Mutating a nanobody against Achromobacter Cas2

The target is the CRISPR-associated endonuclease Cas2 from Achromobacter.

Target sequence: MAHYFIAYDLTNASQERYQELEDLIESLGTSVHLQYSVFYLRSNMELKALRDTIGTKINKNEKLMVIDAKNCIGKGHGNDWDTLLAVWKRP

Starting nanobody, numbered sequentially along the chain: QVQLQESGGGLVQAGGSLRLSCAASGTTSSFYTMGWYRQAPGKQREWVAGIHGNGDIDYADFVKGRFTISRDNAKNTVFLQMNSLKPEDTAVYYCNRRGPGSRFGYDPWGKGTQVTVSS

Predicted starting complex, target first:
């Protein structure tokens, strides 16, 4: 299991497009929606496979970044950070 | 726009049980990451339990073993089974989608349901 952060920029996207992308991310492991376009994701998928799978919902003028993280520190997320830490610390 | 309605609260003696329900309506996804939160008078709202979009579950340390969260995707409903209740569990209980809120401006908090545990 690895710890990922997923950041994306969609261009003029509808609520339905955001929902479709975000539902996909949530299906790929145990996730926490941290910021409007940033997720934490705990998953056994490989980095490239995650980028390729999520990328099917990203148009050519939009952006996607998938980060394999060793550690993280946040500010201002309140209870969502507590949830992230609980998921992160799982064996 | 998602609307959340909590129910199932009430007055119960210590050691008793209650089952809370959270019904979601409007623009819904069967895979929402949902959480239960509680707020006692004069205290900040605190997270109690969560169920993730993939069905994975976590609990706050203070409720582990006594409460069980579950979801019925066909009914867009999340439940909190609360057993072995203590007076310290007295609070208004809320369900909400976990996350930063909505970039599209809807309010994720419902009115909550009161749970009162007497000794």
């Amino acid at each position: 299991m690895a710890h990922y952060f997923i950041a994306y920029d969609l261009t003029n996207a509808s609520q339905e497009r955001y929902q479709e992308l975000e539902d996909l991310i949530e299906s790929l492991g145990t996730s926490v929606h941290l910021q409007y376009s940033v997720f934490y994701l705990r998953s056994n998928m490989e980095l490239k496979a995650l980028r390729d799978t999520i990328g099917t919902k990203i148009n050519k003028n939009e952006k996607l970044m998938v980060i394999d993280a060793k550690n993280c520190i946040g500010k201002g997320h309140g209870n969502d950070w507590d949830t992230l830490l609980a998921v992160w610390k799982r064996p | 726009q998602v609307q959340l309605q909590e129910s199932g609260g009430g007055l119960v003696q210590a050691g008793g049980s209650l089952r809370l329900s959270c019904a979601a309506s409007g623009t819904t996804s069967s895979f929402y990451t949902m959480g239960w939160y509680r707020q006692a008078p004069g205290k900040q709202r605190e997270w109690v339990a969560g169920i993730h979009g993939n069905g994975d579950i976590d609990y706050a340390d203070f409720v582990k073993g006594r409460f069980t969260i579950s979801r019925d995707n066909a009914k867009n409903t999340v439940f909190l089974q609360m057993n072995s209740l203590k007076p310290e569990d007295t609070a208004v209980y809320y369900c909400n989608r976990r996350g930063p809120g909505s970039r599209f401006g809807y309010d994720p908090w419902g009115k909550g349901t009161q749970v009162t545990v007497s000794s």

All structures and outcomes were computed, and none was measured experimentally.

Trial 1. The Y32R variant seemed, by prediction, to bind more strongly than the starting nanobody. In CDR1, Tyr32 had only grazed the target's Gln19 and Glu26, whereas Arg32 formed a salt bridge with Asp23 on the same helix. A long, positive side chain probably suited this acidic surface. The variant became the parent sequence.

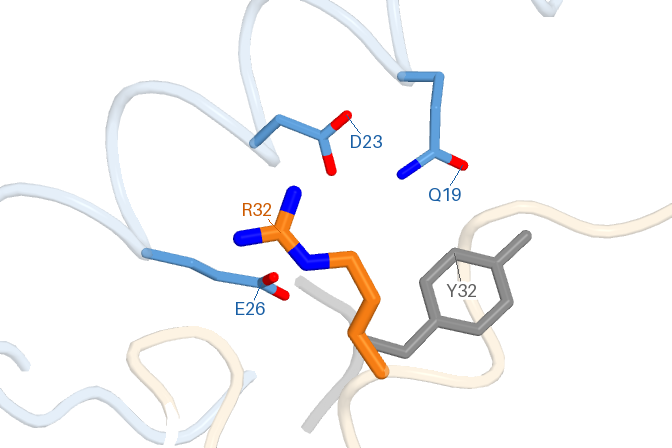
Y32R, with the old side chain in gray, the new one in orange and target residues Gln19, Asp23 and Glu26 in blue. Only one of the repeated predictions is pictured each time, with dashes for its possible hydrogen bonds; only those that persist from model to model count as bonds in the text.

Trial 2. Within the binder, D58E+G101V decreased the predicted affinity and was not kept. In CDR2, Glu58 preserved the salt bridge from Asp58 to the target's Arg90 and added packing against Val87. In CDR3, Val101 brushed target Tyr36 much as glycine had. These contacts explained neither the decline nor which mutation caused it.

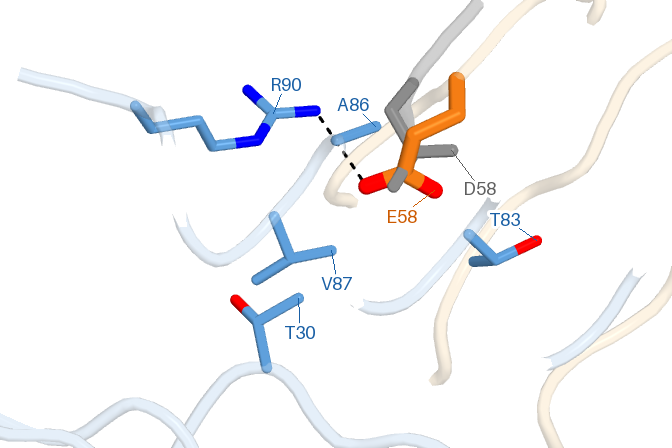
D58E with target residues Thr30, Thr83, Ala86, Val87 and Arg90.

Trial 3. For P100G, computed binding was lower, so the parent sequence stayed. Pro100 in CDR3 had rested against the target's His33, Leu34, Gln35 and Tyr36. Gly100 offered only a backbone hydrogen bond to target Asp80, although its neighbor Gly101 gained backbone bonds to His33 and Tyr36. In this background, they apparently did not make up for proline's packing or rigidity.

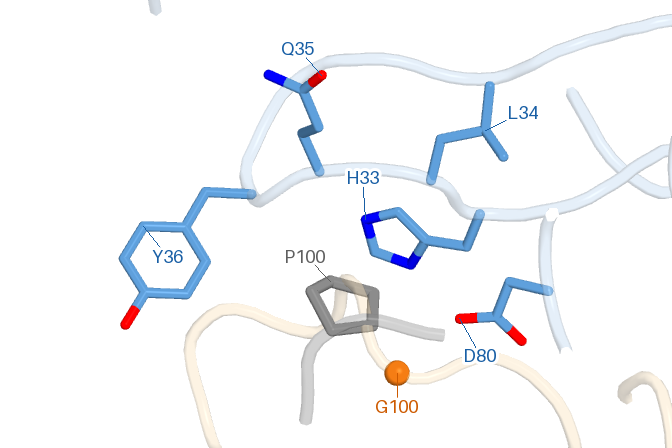
P100G with target residues His33 to Tyr36 and Asp80.

Trial 4. According to the model, G53R likely diminished binding, and it was dropped. Gly53 in CDR2 had scarcely reached the target's Glu26. Arg53 packed against that residue and hydrogen-bonded to the backbone of Asp23, but the binder's Asn54 lost its packing against target Gly29. The added side chain may have disturbed the loop's fit.

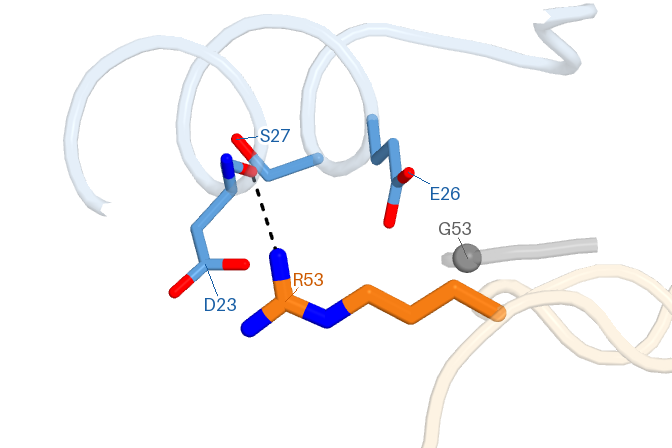
G53R with target residues Asp23, Glu26 and Ser27.

Trial 5. Here P100L was examined, and predicted binding was diminished by it. Leu100 made a backbone hydrogen bond to the target's His33, but of proline's packing along His33 to Tyr36, only the Tyr36 contact survived. A larger hydrophobic side chain thus did not guarantee a better fit, and proline stayed.

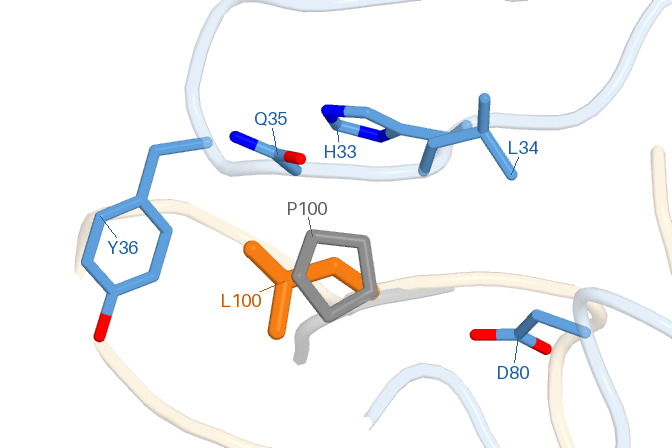
P100L with target residues His33 to Tyr36 and Asp80.

Trial 6. The D58A+R97N variant appeared in the model to bind far less strongly than the parent sequence and was discarded. Alanine removed the charge that had paired with the target's Arg90, while Arg97 in CDR3 had made no consistent target contact. The variant could not be placed reliably on the target, so the cause remained unclear.

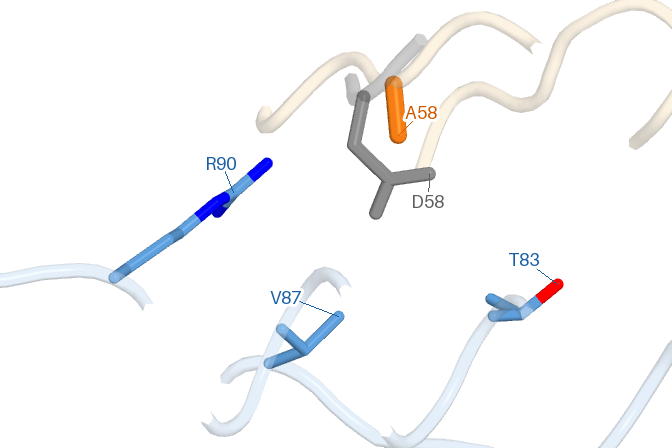
D58A with target residues Thr83, Val87 and Arg90.

Trial 7. Within the binder, G53N+G99A greatly decreased the expected affinity and was set aside. Gly53 had lain at the edge of the target's Glu26, and the backbone of Gly99 in CDR3 had hydrogen-bonded to Asp80. No trustworthy binding arrangement emerged. Glycine permits backbone shapes that other residues resist, so either replacement might have strained its loop.

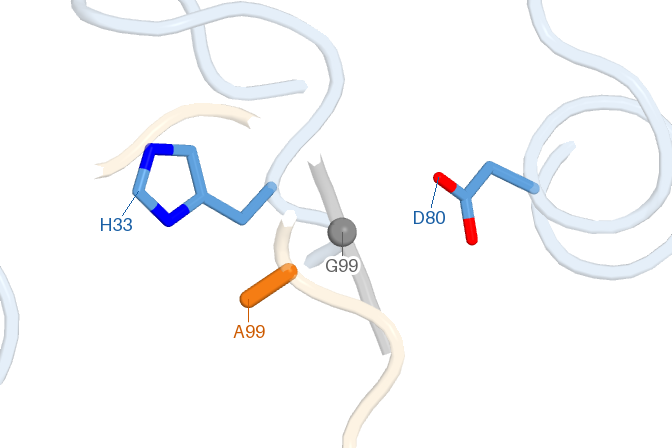
G99A with target residues His33 and Asp80.

Trial 8. For D58T, predicted binding was far higher. Thr58 gave up the salt bridge to the target's Arg90 and lay lightly against Thr83, Ala86, Val87 and Arg90, while the binder's framework residue Trp47 gained packing against target Asp82. A small, neutral, branched side chain may have let the nanobody settle against this helix, with its Asp56 still available to pair with Arg90. D58T joined Y32R in the parent sequence.

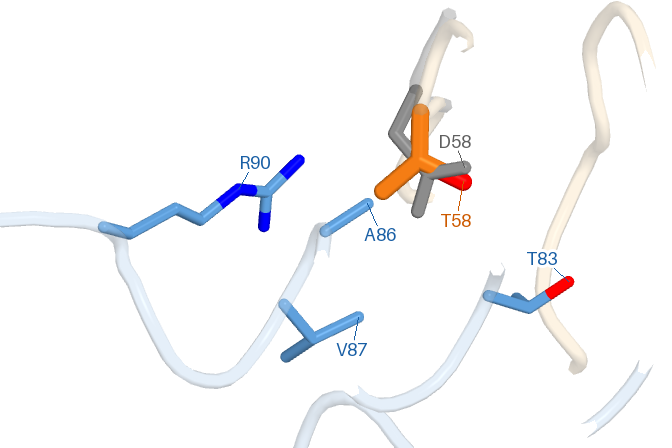
D58T with target residues Thr83, Ala86, Val87 and Arg90.

Trial 9. From what the model said, G101A likely had little effect on binding. Alanine, like glycine, made only glancing contact with the target's Tyr36. The extra methyl group seemed to be tolerated without adding anything, and Gly101 was retained.

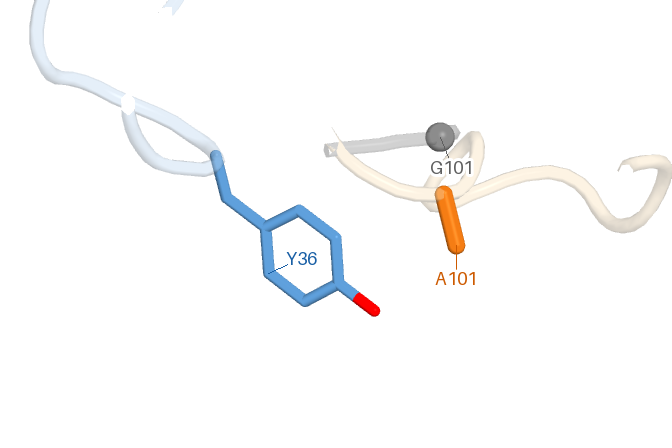
G101A with target residue Tyr36.

Trial 10. When R98L+P100Y was examined, computed binding was enhanced. In CDR3, Leu98 kept arginine's packing against the target's Thr83 but lost the hydrogen bond to it. Tyr100 packed along target Leu34, Gln35 and Tyr36, as proline had, and its backbone hydrogen-bonded to His33 and Asp80, while the binder's Gly99 lost its bond to Asp80. Unlike proline, tyrosine has a backbone NH to donate, which may have helped, but this trial could not separate the mutations. Both entered the parent sequence.

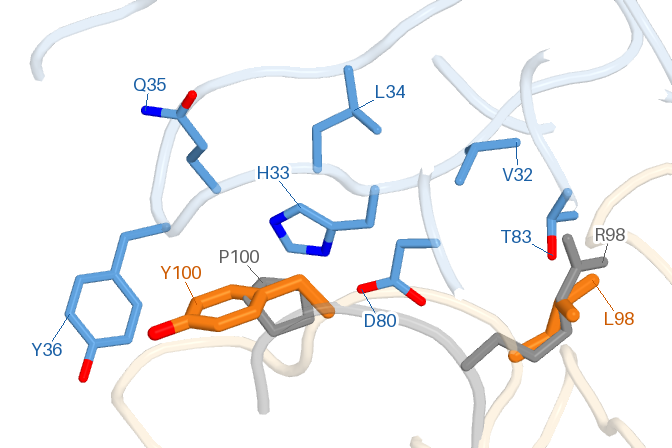
R98L+P100Y with target residues Val32 to Tyr36, Asp80 and Thr83.

Trial 11. The Y100G variant seemed, in the computation, to bind about as strongly as the parent sequence, which kept tyrosine. Gly100 lost the packing and the bonds to the target's His33 but still bonded to Asp80, as Gly99 now did again. The aromatic ring therefore looked dispensable. Since glycine had fallen short of proline in trial 3, either the needs of this position depended on its surroundings or Leu98 accounted for much of the previous gain.

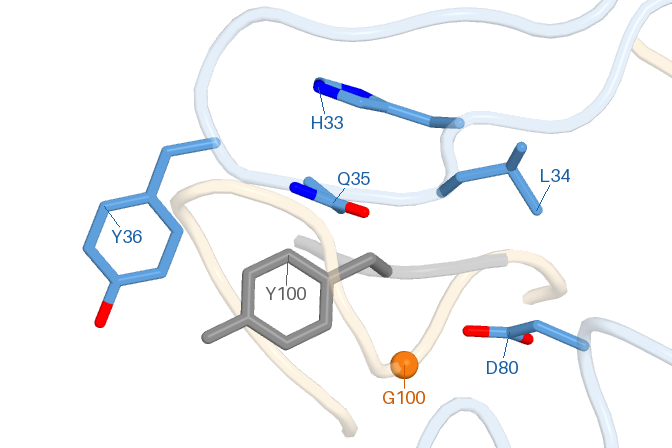
Y100G with target residues His33 to Tyr36 and Asp80.

Trial 12. Within the binder, D56N sharply decreased the predicted affinity and was rejected. Asp56 in CDR2 had packed against and hydrogen-bonded to the target's Thr30 while forming a salt bridge with Arg90. Asn56 kept the hydrogen bond but merely rested against Arg90. The two side chains are nearly the same shape, so the lost charge was the likely cause, particularly with Asp58 already gone.

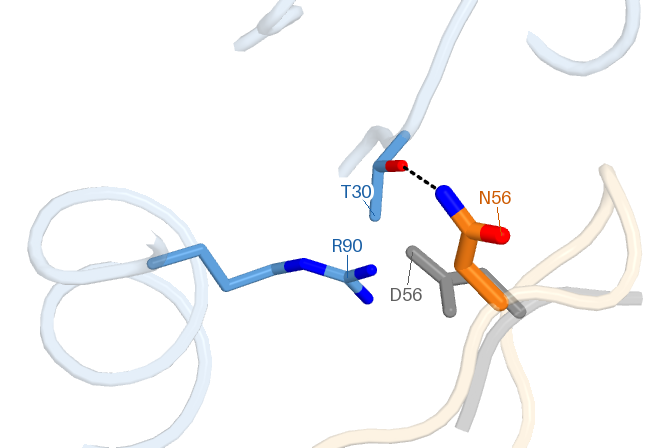
D56N with target residues Thr30 and Arg90.

Trial 13. For S29L+T58S, modelled binding was much lower, and neither mutation was kept. Ser29 in CDR1 had just reached the target's Gln19, and leucine found no steady partner. Ser58 lost the packing that Thr58 made against target Ala86 in the parent sequence. Threonine's methyl group may have mattered, although Leu29 could also have been responsible, and hydrogen bonds gained elsewhere did not compensate.

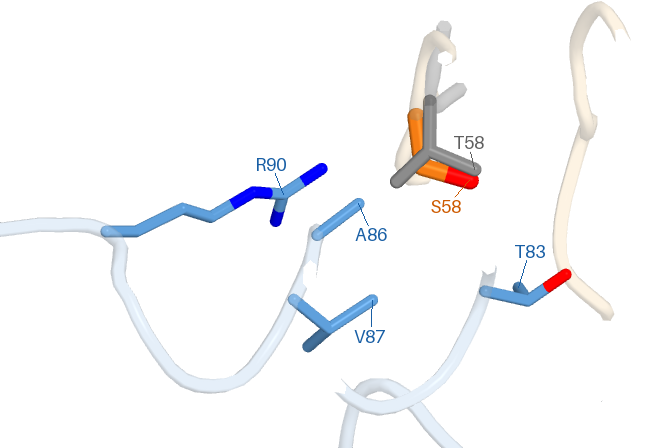
T58S with target residues Thr83, Ala86, Val87 and Arg90.

Trial 14. The model indicated that G53S+Y100P likely diminished binding greatly, so the parent sequence stood. Ser53 made no lasting contact, and the binder's Asn54 again lost its packing against target Gly29. Pro100 only skimmed target Asp80, recovering neither its earlier packing nor tyrosine's backbone bonds. Both loops fitted less closely, so either mutation could have been the cause.

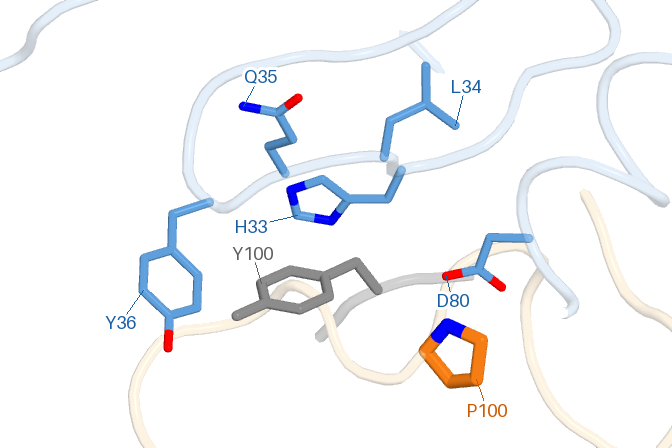
Y100P with target residues His33 to Tyr36 and Asp80.

Trial 15. Here N54D+L98M was examined, and expected binding was diminished. In CDR2, Asp54 still contacted the target's Gly29 and Thr30, traded the hydrogen bond to Gly29 for one to the Thr30 backbone, and made a backbone bond with Glu26. Met98 only brushed target Asp80 and Thr83, where leucine had packed against Thr83. Looser packing, or a negative charge near Glu26, might have outweighed the new bonds. The pair was dropped.

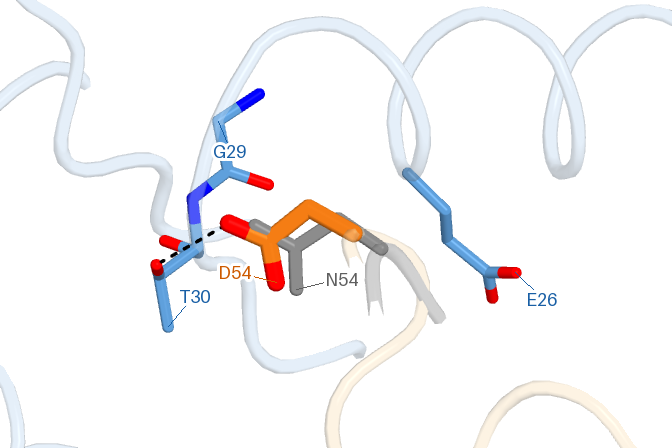
N54D with target residues Glu26, Gly29 and Thr30.

Trial 16. The D56E+Y59T variant seemed, as modelled, to bind less strongly than the parent sequence and was not adopted. Glu56 held the salt bridge with the target's Arg90 but lost aspartate's packing and hydrogen bond with Thr30. Position 59 in CDR2 stayed at the fringe of target Ala86 with either residue. The longer acid may have fitted poorly, though Y59T could have contributed.

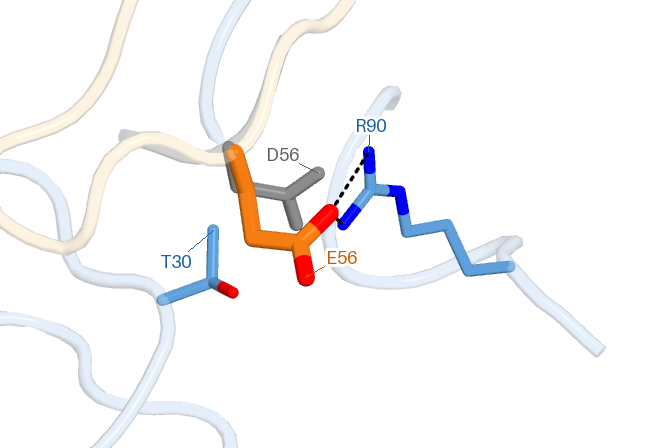
D56E with target residues Thr30 and Arg90.

Trial 17. Within the binder, G53F greatly decreased the computed affinity and was discarded. Phe53 found no stable contact where glycine had grazed the target's Glu26, and the nanobody shifted on the target. Its Trp47 came away from target Asn79 and Asp82, and its His52 exchanged a hydrogen bond to the Ser31 backbone for one to the Glu26 backbone. The loop probably could not accommodate the ring in its original placement.

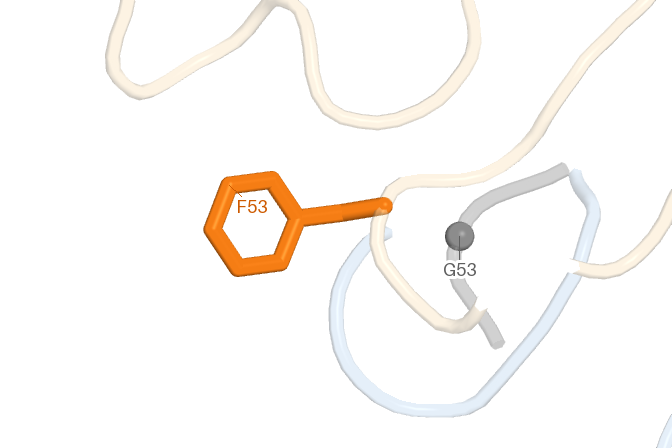
G53F, with the old binder laid onto the new pose and no target residue close enough to be drawn.

The best design overall came from trial 10 and carried Y32R+D58T+R98L+P100Y. It was predicted to bind far more strongly than the starting nanobody, with a confidently modelled interface.

Final sequence: QVQLQESGGGLVQAGGSLRLSCAASGTTSSFRTMGWYRQAPGKQREWVAGIHGNGDITYADFVKGRFTISRDNAKNTVFLQMNSLKPEDTAVYYCNRLGYGSRFGYDPWGKGTQVTVSS

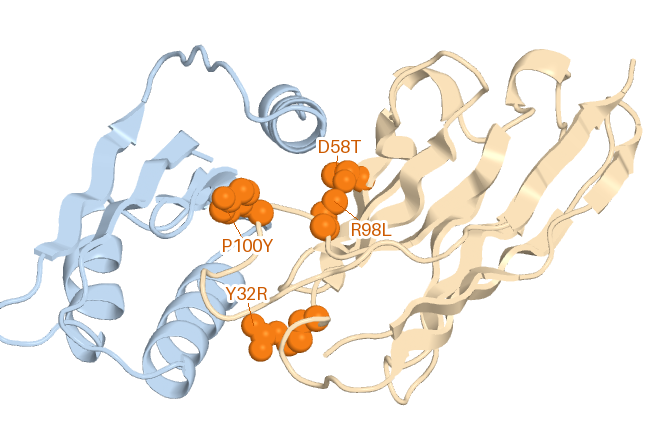
The whole final complex, with the target in pale blue, the binder in pale orange and side chains that differ from the start as orange spheres.

For this target, the predictions favored a positive side chain at binder position 32, where arginine paired with target Asp23 and Glu26 in the final model. At 56 they favored a short acid, able to reach both target Thr30 and Arg90, and at 58 a neutral threonine against Ala86. In CDR3, they favored Leu98 against target Thr83 together with Tyr100, whose backbone bonded to His33 and Asp80, although glycine did about as well at 100.

Several unchanged binder residues also carried the modelled interface. Aromatic Tyr37 and Trp47 packed against the target helix beginning at Asn79, polar His52 and Asn54 hydrogen-bonded along Gly29 to Ser31, and the large side chains of Arg103 and Phe104 covered Tyr18 and nearby residues.

The predictions argued against neutralizing binder position 56, restoring aspartate at 58 or replacing Gly53. Every variant with a side chain at 53 fared worse, though only arginine and phenylalanine were tried alone.